# Fitting a minibinder to a DUF1579 protein

The starting design is a 91-residue minibinder that rests its four strands, a loop and part of a helix against a DUF1579 domain-containing protein from Pseudomonadota. All structures and binding outcomes here come from computation, not measurement.

Target sequence: MKVEPQEEHRWLEQLLGEWTITSEDSTGSGEDSQPWIENVRSMHRLWVVCEGEGIMPGGSPGQTLMTLGYNPETKRYLGTWVGSMMTHMWVYDGVIEDDGKTLALNCEGPDFENPGRTARYQDRITLIDANRRTLTARVQTENGDWKEMMSAEYRRR

Starting design: RKLEIYILRGSRILEAEADSDDPEVVGEAVKEKIRKKGRKPGSIFVLLFLGSNIAVFSEVFPDKPFLTDEEIDRLAEKVKEMAKEFFERLK

Structure prediction before any mutation:
Amino acid sequence: MKVEPQEEHRWLEQLLGEWTITSEDSTGSGEDSQPWIENVRSMHRLWVVCEGEGIMPGGSPGQTLMTLGYNPETKRYLGTWVGSMMTHMWVYDGVIEDDGKTLALNCEGPDFENPGRTARYQDRITLIDANRRTLTARVQTENGDWKEMMSAEYRRR
Amino acid sequence: RKLEIYILRGSRILEAEADSDDPEVVGEAVKEKIRKKGRKPGSIFVLLFLGSNIAVFSEVFPDKPFLTDEEIDRLAEKVKEMAKEFFERLK
Repeated sequence: MKVEPQEEHRWLEQLLGEWTITSEDSTGSGEDSQPWIENVRSMHRLWVVCEGEGIMPGGSPGQTLMTLGYNPETKRYLGTWVGSMMTHMWVYDGVIEDDGKTLALNCEGPDFENPGRTARYQDRITLIDANRRTLTARVQTENGDWKEMMSAEYRRR
Repeated sequence: RKLEIYILRGSRILEAEADSDDPEVVGEAVKEKIRKKGRKPGSIFVLLFLGSNIAVFSEVFPDKPFLTDEEIDRLAEKVKEMAKEFFERLK
């Protein structure tokens, strides 16, 4: 059986390639300011596999793996994220927002501020142009407001 | 085991240095870093990593130009409380 990619799968192809991940400067040692690299490859044009690597502050190597796809039956994006610094697997469920530029990936995981509970998170991938995108992570409060945890700019190499 | 401390302020990621599991040392390191580099308001997240163990503290400040010294001192006290609970949990 062969599954043909559709427009929603092709949207993910804009993520393909090699990216440097930048943030504002660290005021620690210069070794802690090295940028991370993410390589994004296609799995038969149905999935993208995003492999991140870099140096954690403090000098240890770090790795991340994100997978993203689209399920035509549910009409939703899906995927996973794992990182070498934690043992929780993040499972995504998401949609592209009306602007056509932001993929909003909902997930749930440990509430690190309140151990023993879960919290709702969202990772947001926003396309700026062919060579720039951002990743913004936010956590939802009990009243439904969002707290932005971090934002990073990805620049194509 | 190496303690890693991050302070997240939107697109800014600040690292605070502490080579001790003493909550007072951790809180003072965070306080000093924020006083030098991180006075913008908004959401502030302080993350502690010890191996695969993670603790997070966050606070949202009113929309205004800067955090005051009093606000930074209060935040540091809360970070000390969070760090104390984190280290006790790992014993």

The binder's first two strands meet the target loops at S23 to D25 and P57. On strand 3, F45 lies against the target's sheet, while strand 4 runs past target F112 and E113. Each step modifies the incumbent, meaning the best design so far.

## The strand faces and their surroundings

Step 1 makes S43→N on strand 3, where serine grazes target K147 and E148. The calculation strongly disfavors it. No reliable bound arrangement emerges, and such faint original contacts do not explain why.

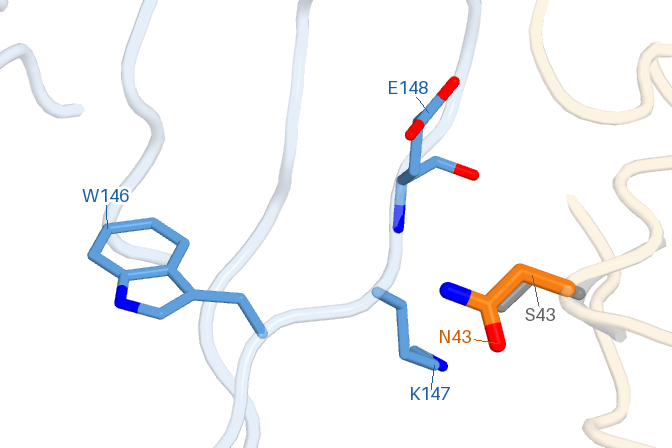
S43→N overlaid on the starting pose, with the old side chain gray, the new one orange and target W146, K147 and E148 blue. Only one of the repeated predictions is pictured each time, with dashes for its possible hydrogen bonds; some don't hold up in repeat predictions, and the text doesn't count them.

Step 2 combines Y6→W and F45→N. The tyrosine rests on target P57, and the phenylalanine on target V139, K147, E148 and M149. The modelled interface deteriorates sharply, leaving the binder's placement uncertain. Losing the broad nonpolar ring at 45 is a plausible cause, though the bulkier tryptophan may contribute.

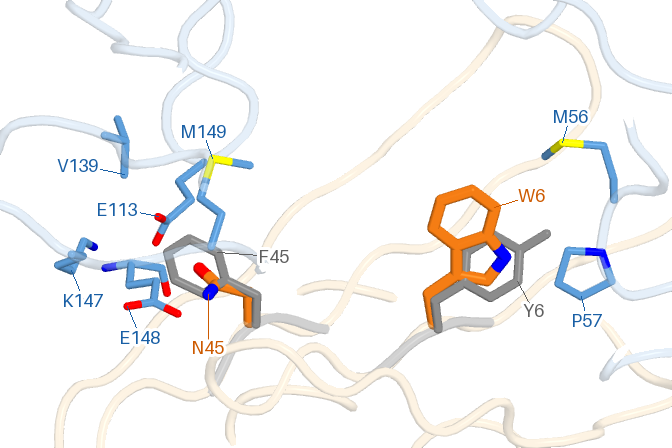
Y6→W and F45→N overlaid on the starting pose, near target P57, V139 and M149.

Step 3 alters the same ring with F45→Y and adds S58→Q, replacing a serine that hydrogen bonds to target E113 and K147. This is a much poorer predicted binder, with no dependable pose. Both side chains grow, so crowding is possible at either site.

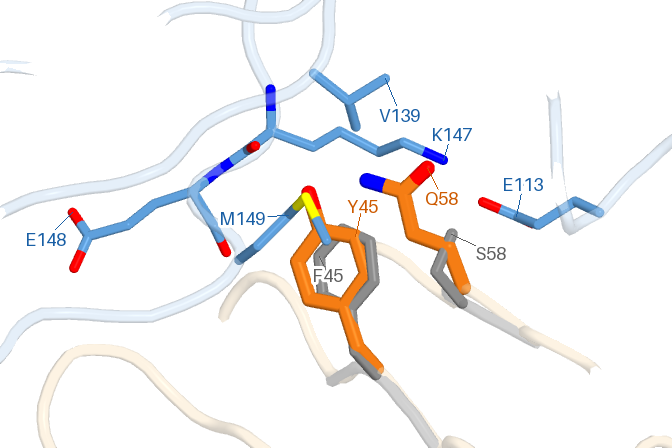
F45→Y and S58→Q overlaid on the starting pose, near target E113, K147 and M149.

Step 4 tries K33→H in helix 1, where lysine has no lasting contact with the target. The predicted effect is negative. The binding position becomes uncertain, for reasons the contacts do not reveal.

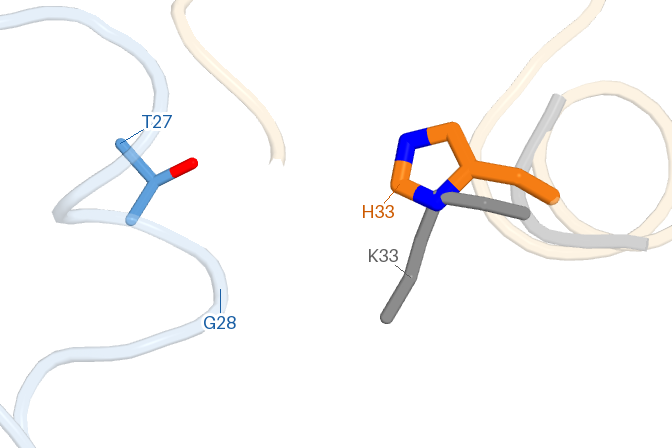
K33→H with target T27 and G28.

Step 5 brings together I13→M, V56→F and S58→R. The isoleucine touches target S23, the valine lies against target F112 and E113, and the serine bonds to E113 and K147. The set is heavily disfavored by the calculation and yields no trustworthy complex. Two much larger residues on strand 4 may leave too little room for the target loop.

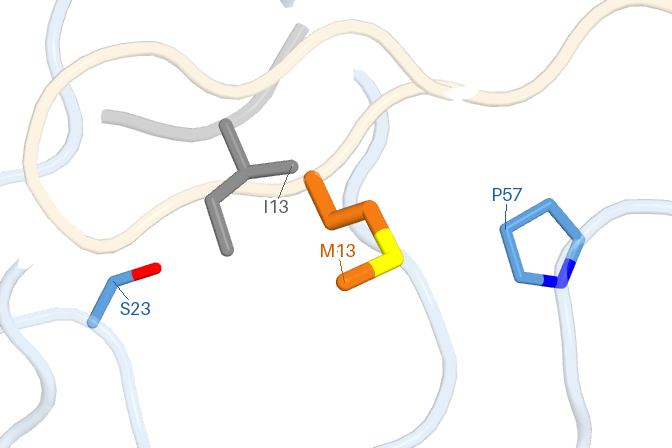
I13→M with target S23 and P57.

Step 6 returns to the helix lysine, which lacks a steady target partner, with K33→Y. The substitution is expected to hurt badly, and the pose is again unresolved. Lysine might support the binder's own fold in a way neither ring can, but the contacts offer no explanation.

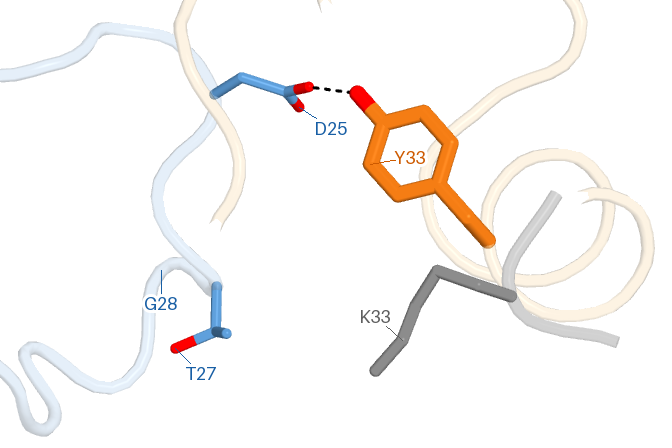
K33→Y with target D25, T27 and G28.

Step 7 makes F45→K alone, replacing the ring that covers target V139 and K147 to M149. The predicted effect is strongly negative, with no clear docking position. This patch probably needs a nonpolar partner, and lysine would also bring positive charge near target K147.

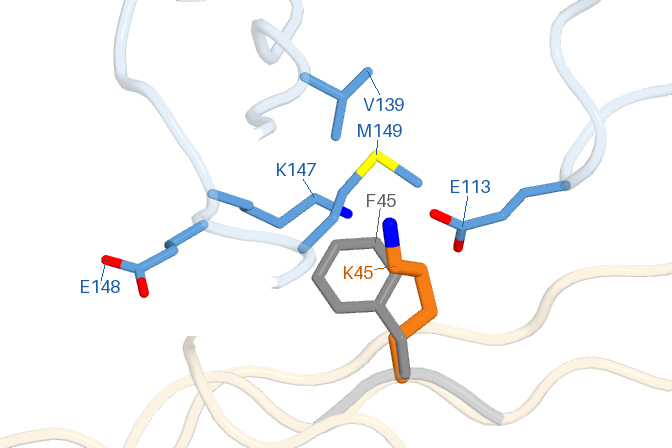
F45→K overlaid on the starting pose, near target V139, K147 and M149.

In step 8, I54→H replaces a strand 4 residue nestled against target M86 and F112. The result is a far poorer predicted binder that cannot be placed reliably. Polar histidine is likely a poor match for those two greasy side chains.

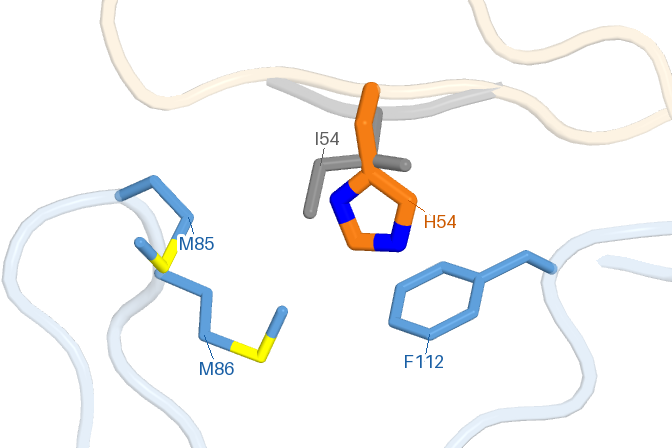
I54→H overlaid on the starting pose, near target M85, M86 and F112.

Step 9 pairs I54→M at that site with R12→D, replacing an arginine that forms salt bridges to target E24 and D25. The calculation strongly disfavors the pair and gives no convincing pose. Aspartate may repel the acidic loop, or flexible methionine may fit less snugly than isoleucine.

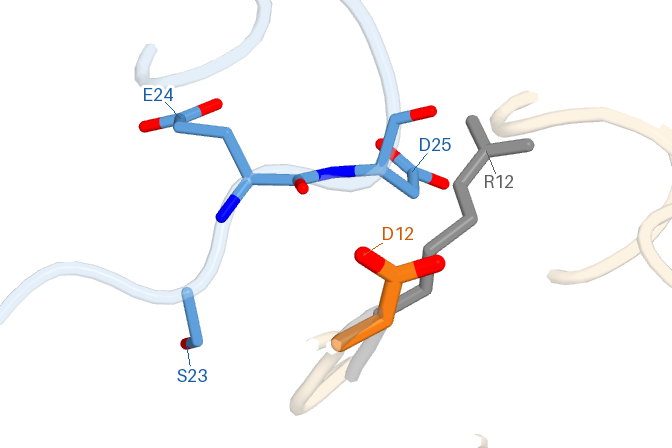
R12→D with target S23, E24 and D25.

Step 10 applies R12→N, E15→H and F45→N. These replace the same arginine, a glutamate that brushes target P57 and G58, and the ring on the target's sheet. Together they are expected to hurt greatly, and placement is uncertain. Given step 7, losing F45 is a likely contributor. The starting design remains the incumbent.

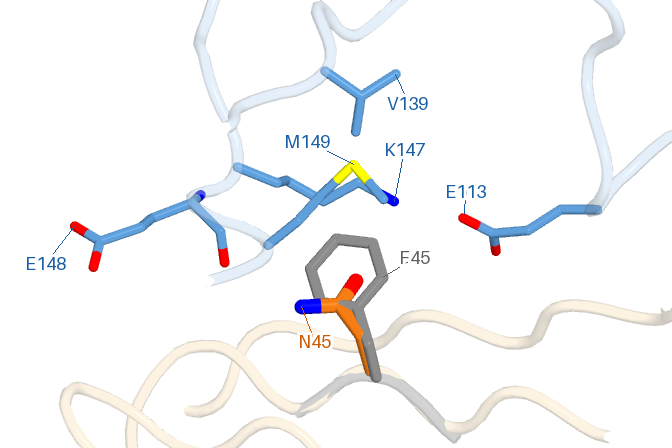
F45→N overlaid on the starting pose, near target V139, E148 and M149.

## The target loops at P57 and F112

Step 11 makes E15→Y on strand 2, where glutamate only skims target P57 and G58. The modelled interface improves greatly, and this variant becomes the incumbent. Tyrosine now lies against both residues, probably because a proline ring and the exposed backbone of glycine make a good seat for a flat aromatic group. Elsewhere, binder R12 settles against target D25, and binder K40 gains a salt bridge to target E24.

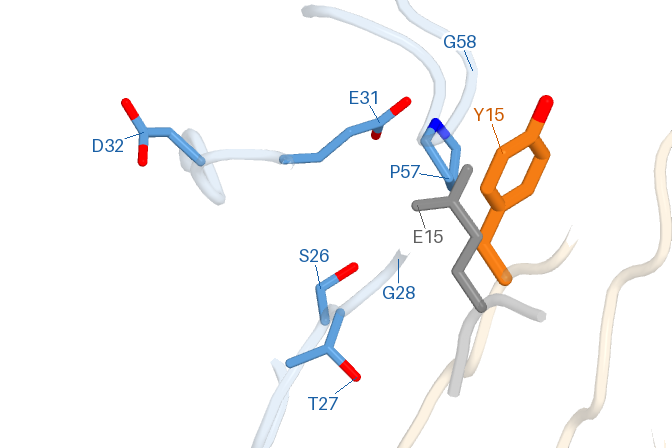
E15→Y with target P57, G58 and nearby S26 to G28.

Step 12 combines V56→A, beside target F112 and E113, with V60→T, beside target K147. The pair is favored by the calculation and carried forward. A56 keeps its contact with F112 and adds a hydrogen bond between their backbones, while T60 only grazes K147. The smaller alanine may let the main chains draw closer, although neither substitution is tested alone.

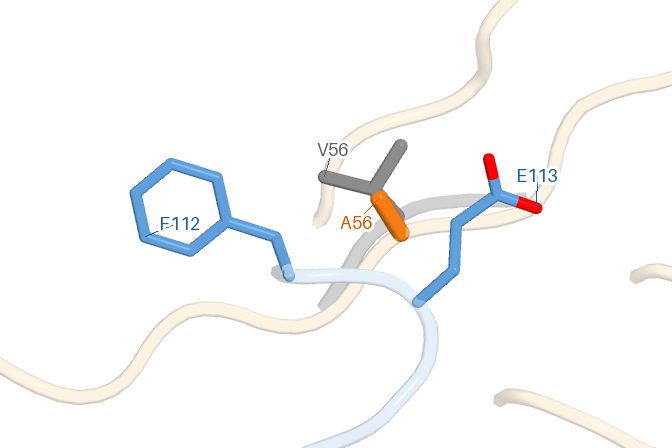
V56→A with target F112 and E113.

## Along the target's sheet

Step 13 tries R9→Y, where arginine lightly touches target M149, and S58→E, where serine bonds to target E113 and K147. The modelled interface deteriorates severely. Y9 finds no steady partner, and E58 forms a salt bridge with K147 but sits close to the negative charge of E113. Binder T60 gains a hydrogen bond to K147, yet F45 loses its packing there, and binder G10 and S11 lose their bonds to target S151 and E24. Charge repulsion may be unsettling the wider fit.

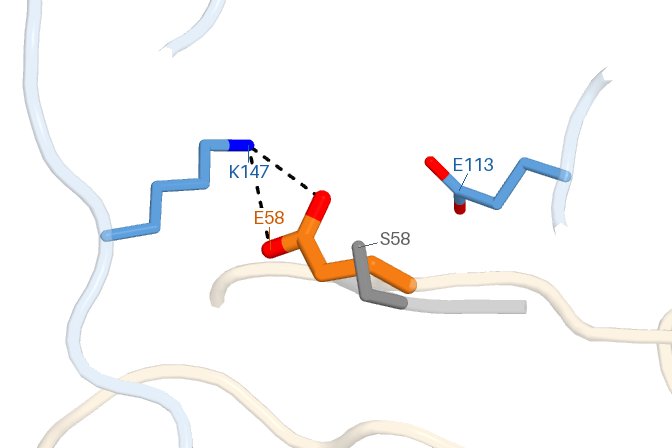
S58→E with target E113 and K147.

Step 14 makes R12→L, F45→W and S58→H. In the incumbent, the arginine only brushes target E24 to S26, the phenylalanine covers target V139, K147 and M149, and the serine bonds to E113 and K147. The predicted effect is negative. L12 rests on E24, while W45 bonds to the backbone of target E148 and trades K147 for E113. H58 also engages E113 without K147, and binder Y6 loses a contact with target M56. Letting go of K147 could be part of the cost.

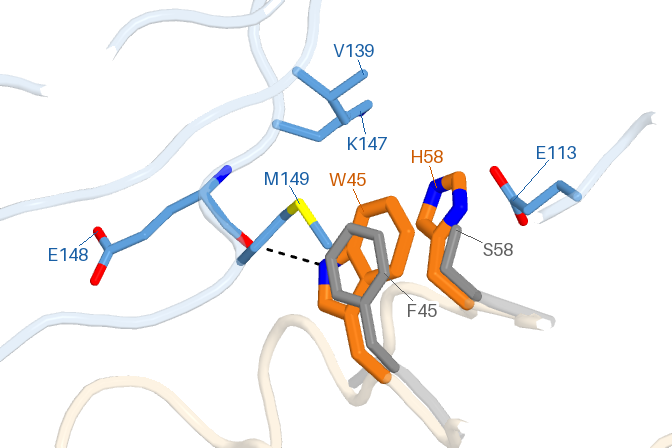
F45→W and S58→H with target E113, V139 and K147 to M149.

Step 15 introduces G10→W in the binder loop, where glycine shares a backbone hydrogen bond with target S151. It gives a poorer predicted binder, so the step 12 design stays. Tryptophan keeps the bond and spreads over target T136, E148, M150 and S151, while binder Y6 loses target M56. The added contact may not repay the strain on a loop suited to glycine's flexibility.

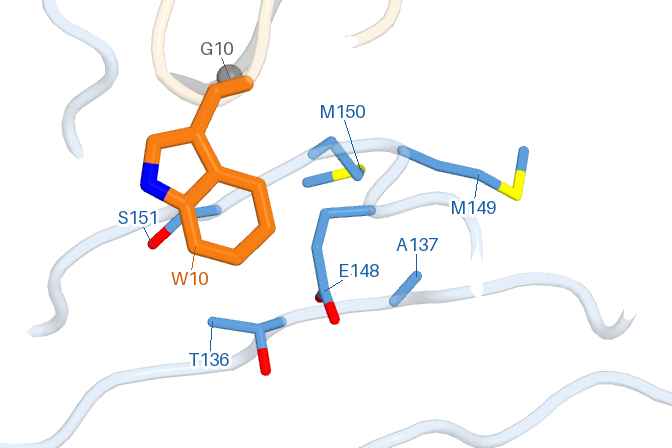
G10→W with target T136, E148, M150 and S151.

## Strand 1 and its neighbors

Step 16 combines Y6→L, L47→F and F57→A. The tyrosine lies on target M56 and P57, the leucine has no persistent target contact, and the phenylalanine just reaches target E113. The trio is expected to help and becomes the incumbent. L6 retains P57, A57 stays marginal, and F47 now spans target F112 and M149. Binder I54 regains contact with target M86, and binder S11 swaps its hydrogen bond from target E24 to S151. The new ring plausibly fills a nonpolar gap, but the credit belongs to the set.

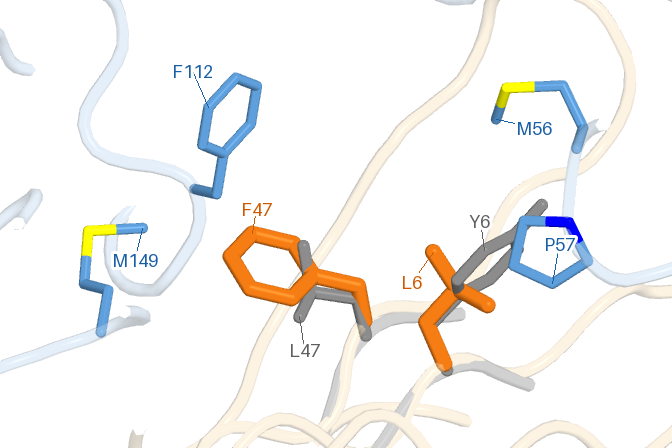
Y6→L and L47→F with target M56, P57, F112 and M149.

Step 17 applies L6→A, R9→P and I13→V. The leucine rests on target P57, the arginine grazes target M149, and the isoleucine skims target D25 and P57. The calculation disfavors this combination. The binder shifts, A6 and V13 have no steady partners, and P9 brushes target M149 and M150. The loop's bonds to target S151 disappear, as does the salt bridge from binder R12 to D25. Proline may distort the backbone entering the loop, while the shorter side chains may offer less support.

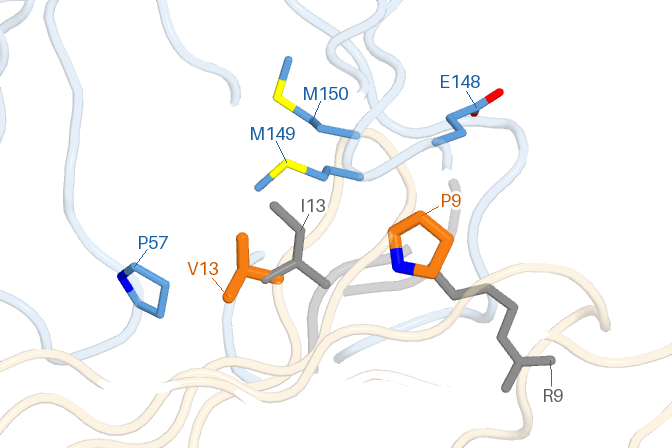
R9→P and I13→V with target P57, M149 and M150.

Step 18 pairs L6→Y, next to target P57, with R12→L, replacing the arginine that lies against target D25 and forms a salt bridge with it. The predicted effect is about neutral, and the incumbent stays. Y6 touches target M56 as well as P57, while L12 makes only glancing contact with target E24 and D25. Either both substitutions matter little or their effects cancel.

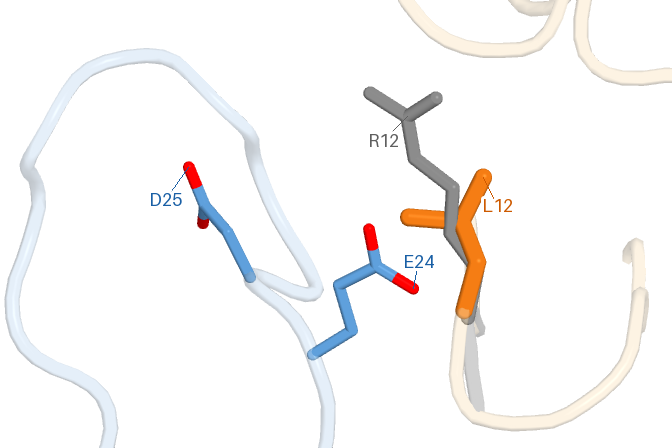
R12→L with target E24 and D25.

## The whole interface

The best design overall comes from step 16 and carries Y6→L, E15→Y, L47→F, V56→A, F57→A and V60→T. It is a far better predicted binder than the start, and its interface is modelled with confidence.

Final design: RKLEILILRGSRILYAEADSDDPEVVGEAVKEKIRKKGRKPGSIFVFLFLGSNIAAASETFPDKPFLTDEEIDRLAEKVKEMAKEFFERLK

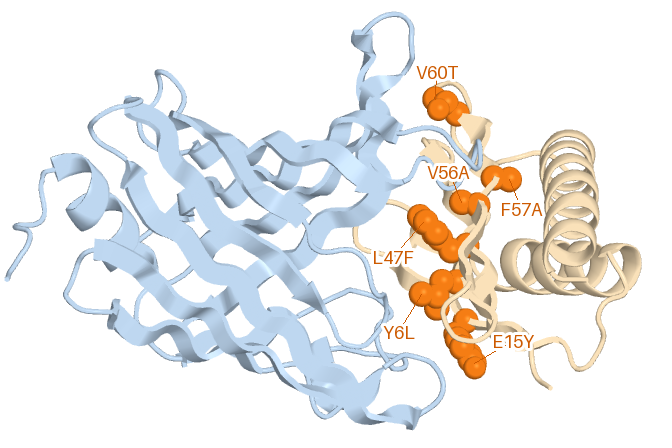
The final complex, with the target pale blue, the binder pale orange and side chains that differ from the start as orange spheres.

The predictions favor a binder whose strands present well-fitted aromatic and nonpolar side chains. The clearest evidence supports tyrosine at 15 against target P57 and G58, phenylalanine at 45 over target V139, K147 and M149, and isoleucine at 54 beside target M86 and F112. Phenylalanine at 47 and a small alanine at 56, both meeting F112, are favored as parts of combined substitutions. Position 6 appears to accept leucine or tyrosine against P57.

Around that packing, the models prefer glycine at 10 for the backbone bond to target S151, and a compact serine at 58 bonding to target E113 and K147. Arginine at 12 suits the target's acidic loop, though its salt bridge may be dispensable. The calculations argue against polar or charged replacements at 45 and 54, bulk at 10, and combinations that enlarge 58 or put proline at 9. They also favor keeping binder K33 and S43, even though neither makes much contact with the target.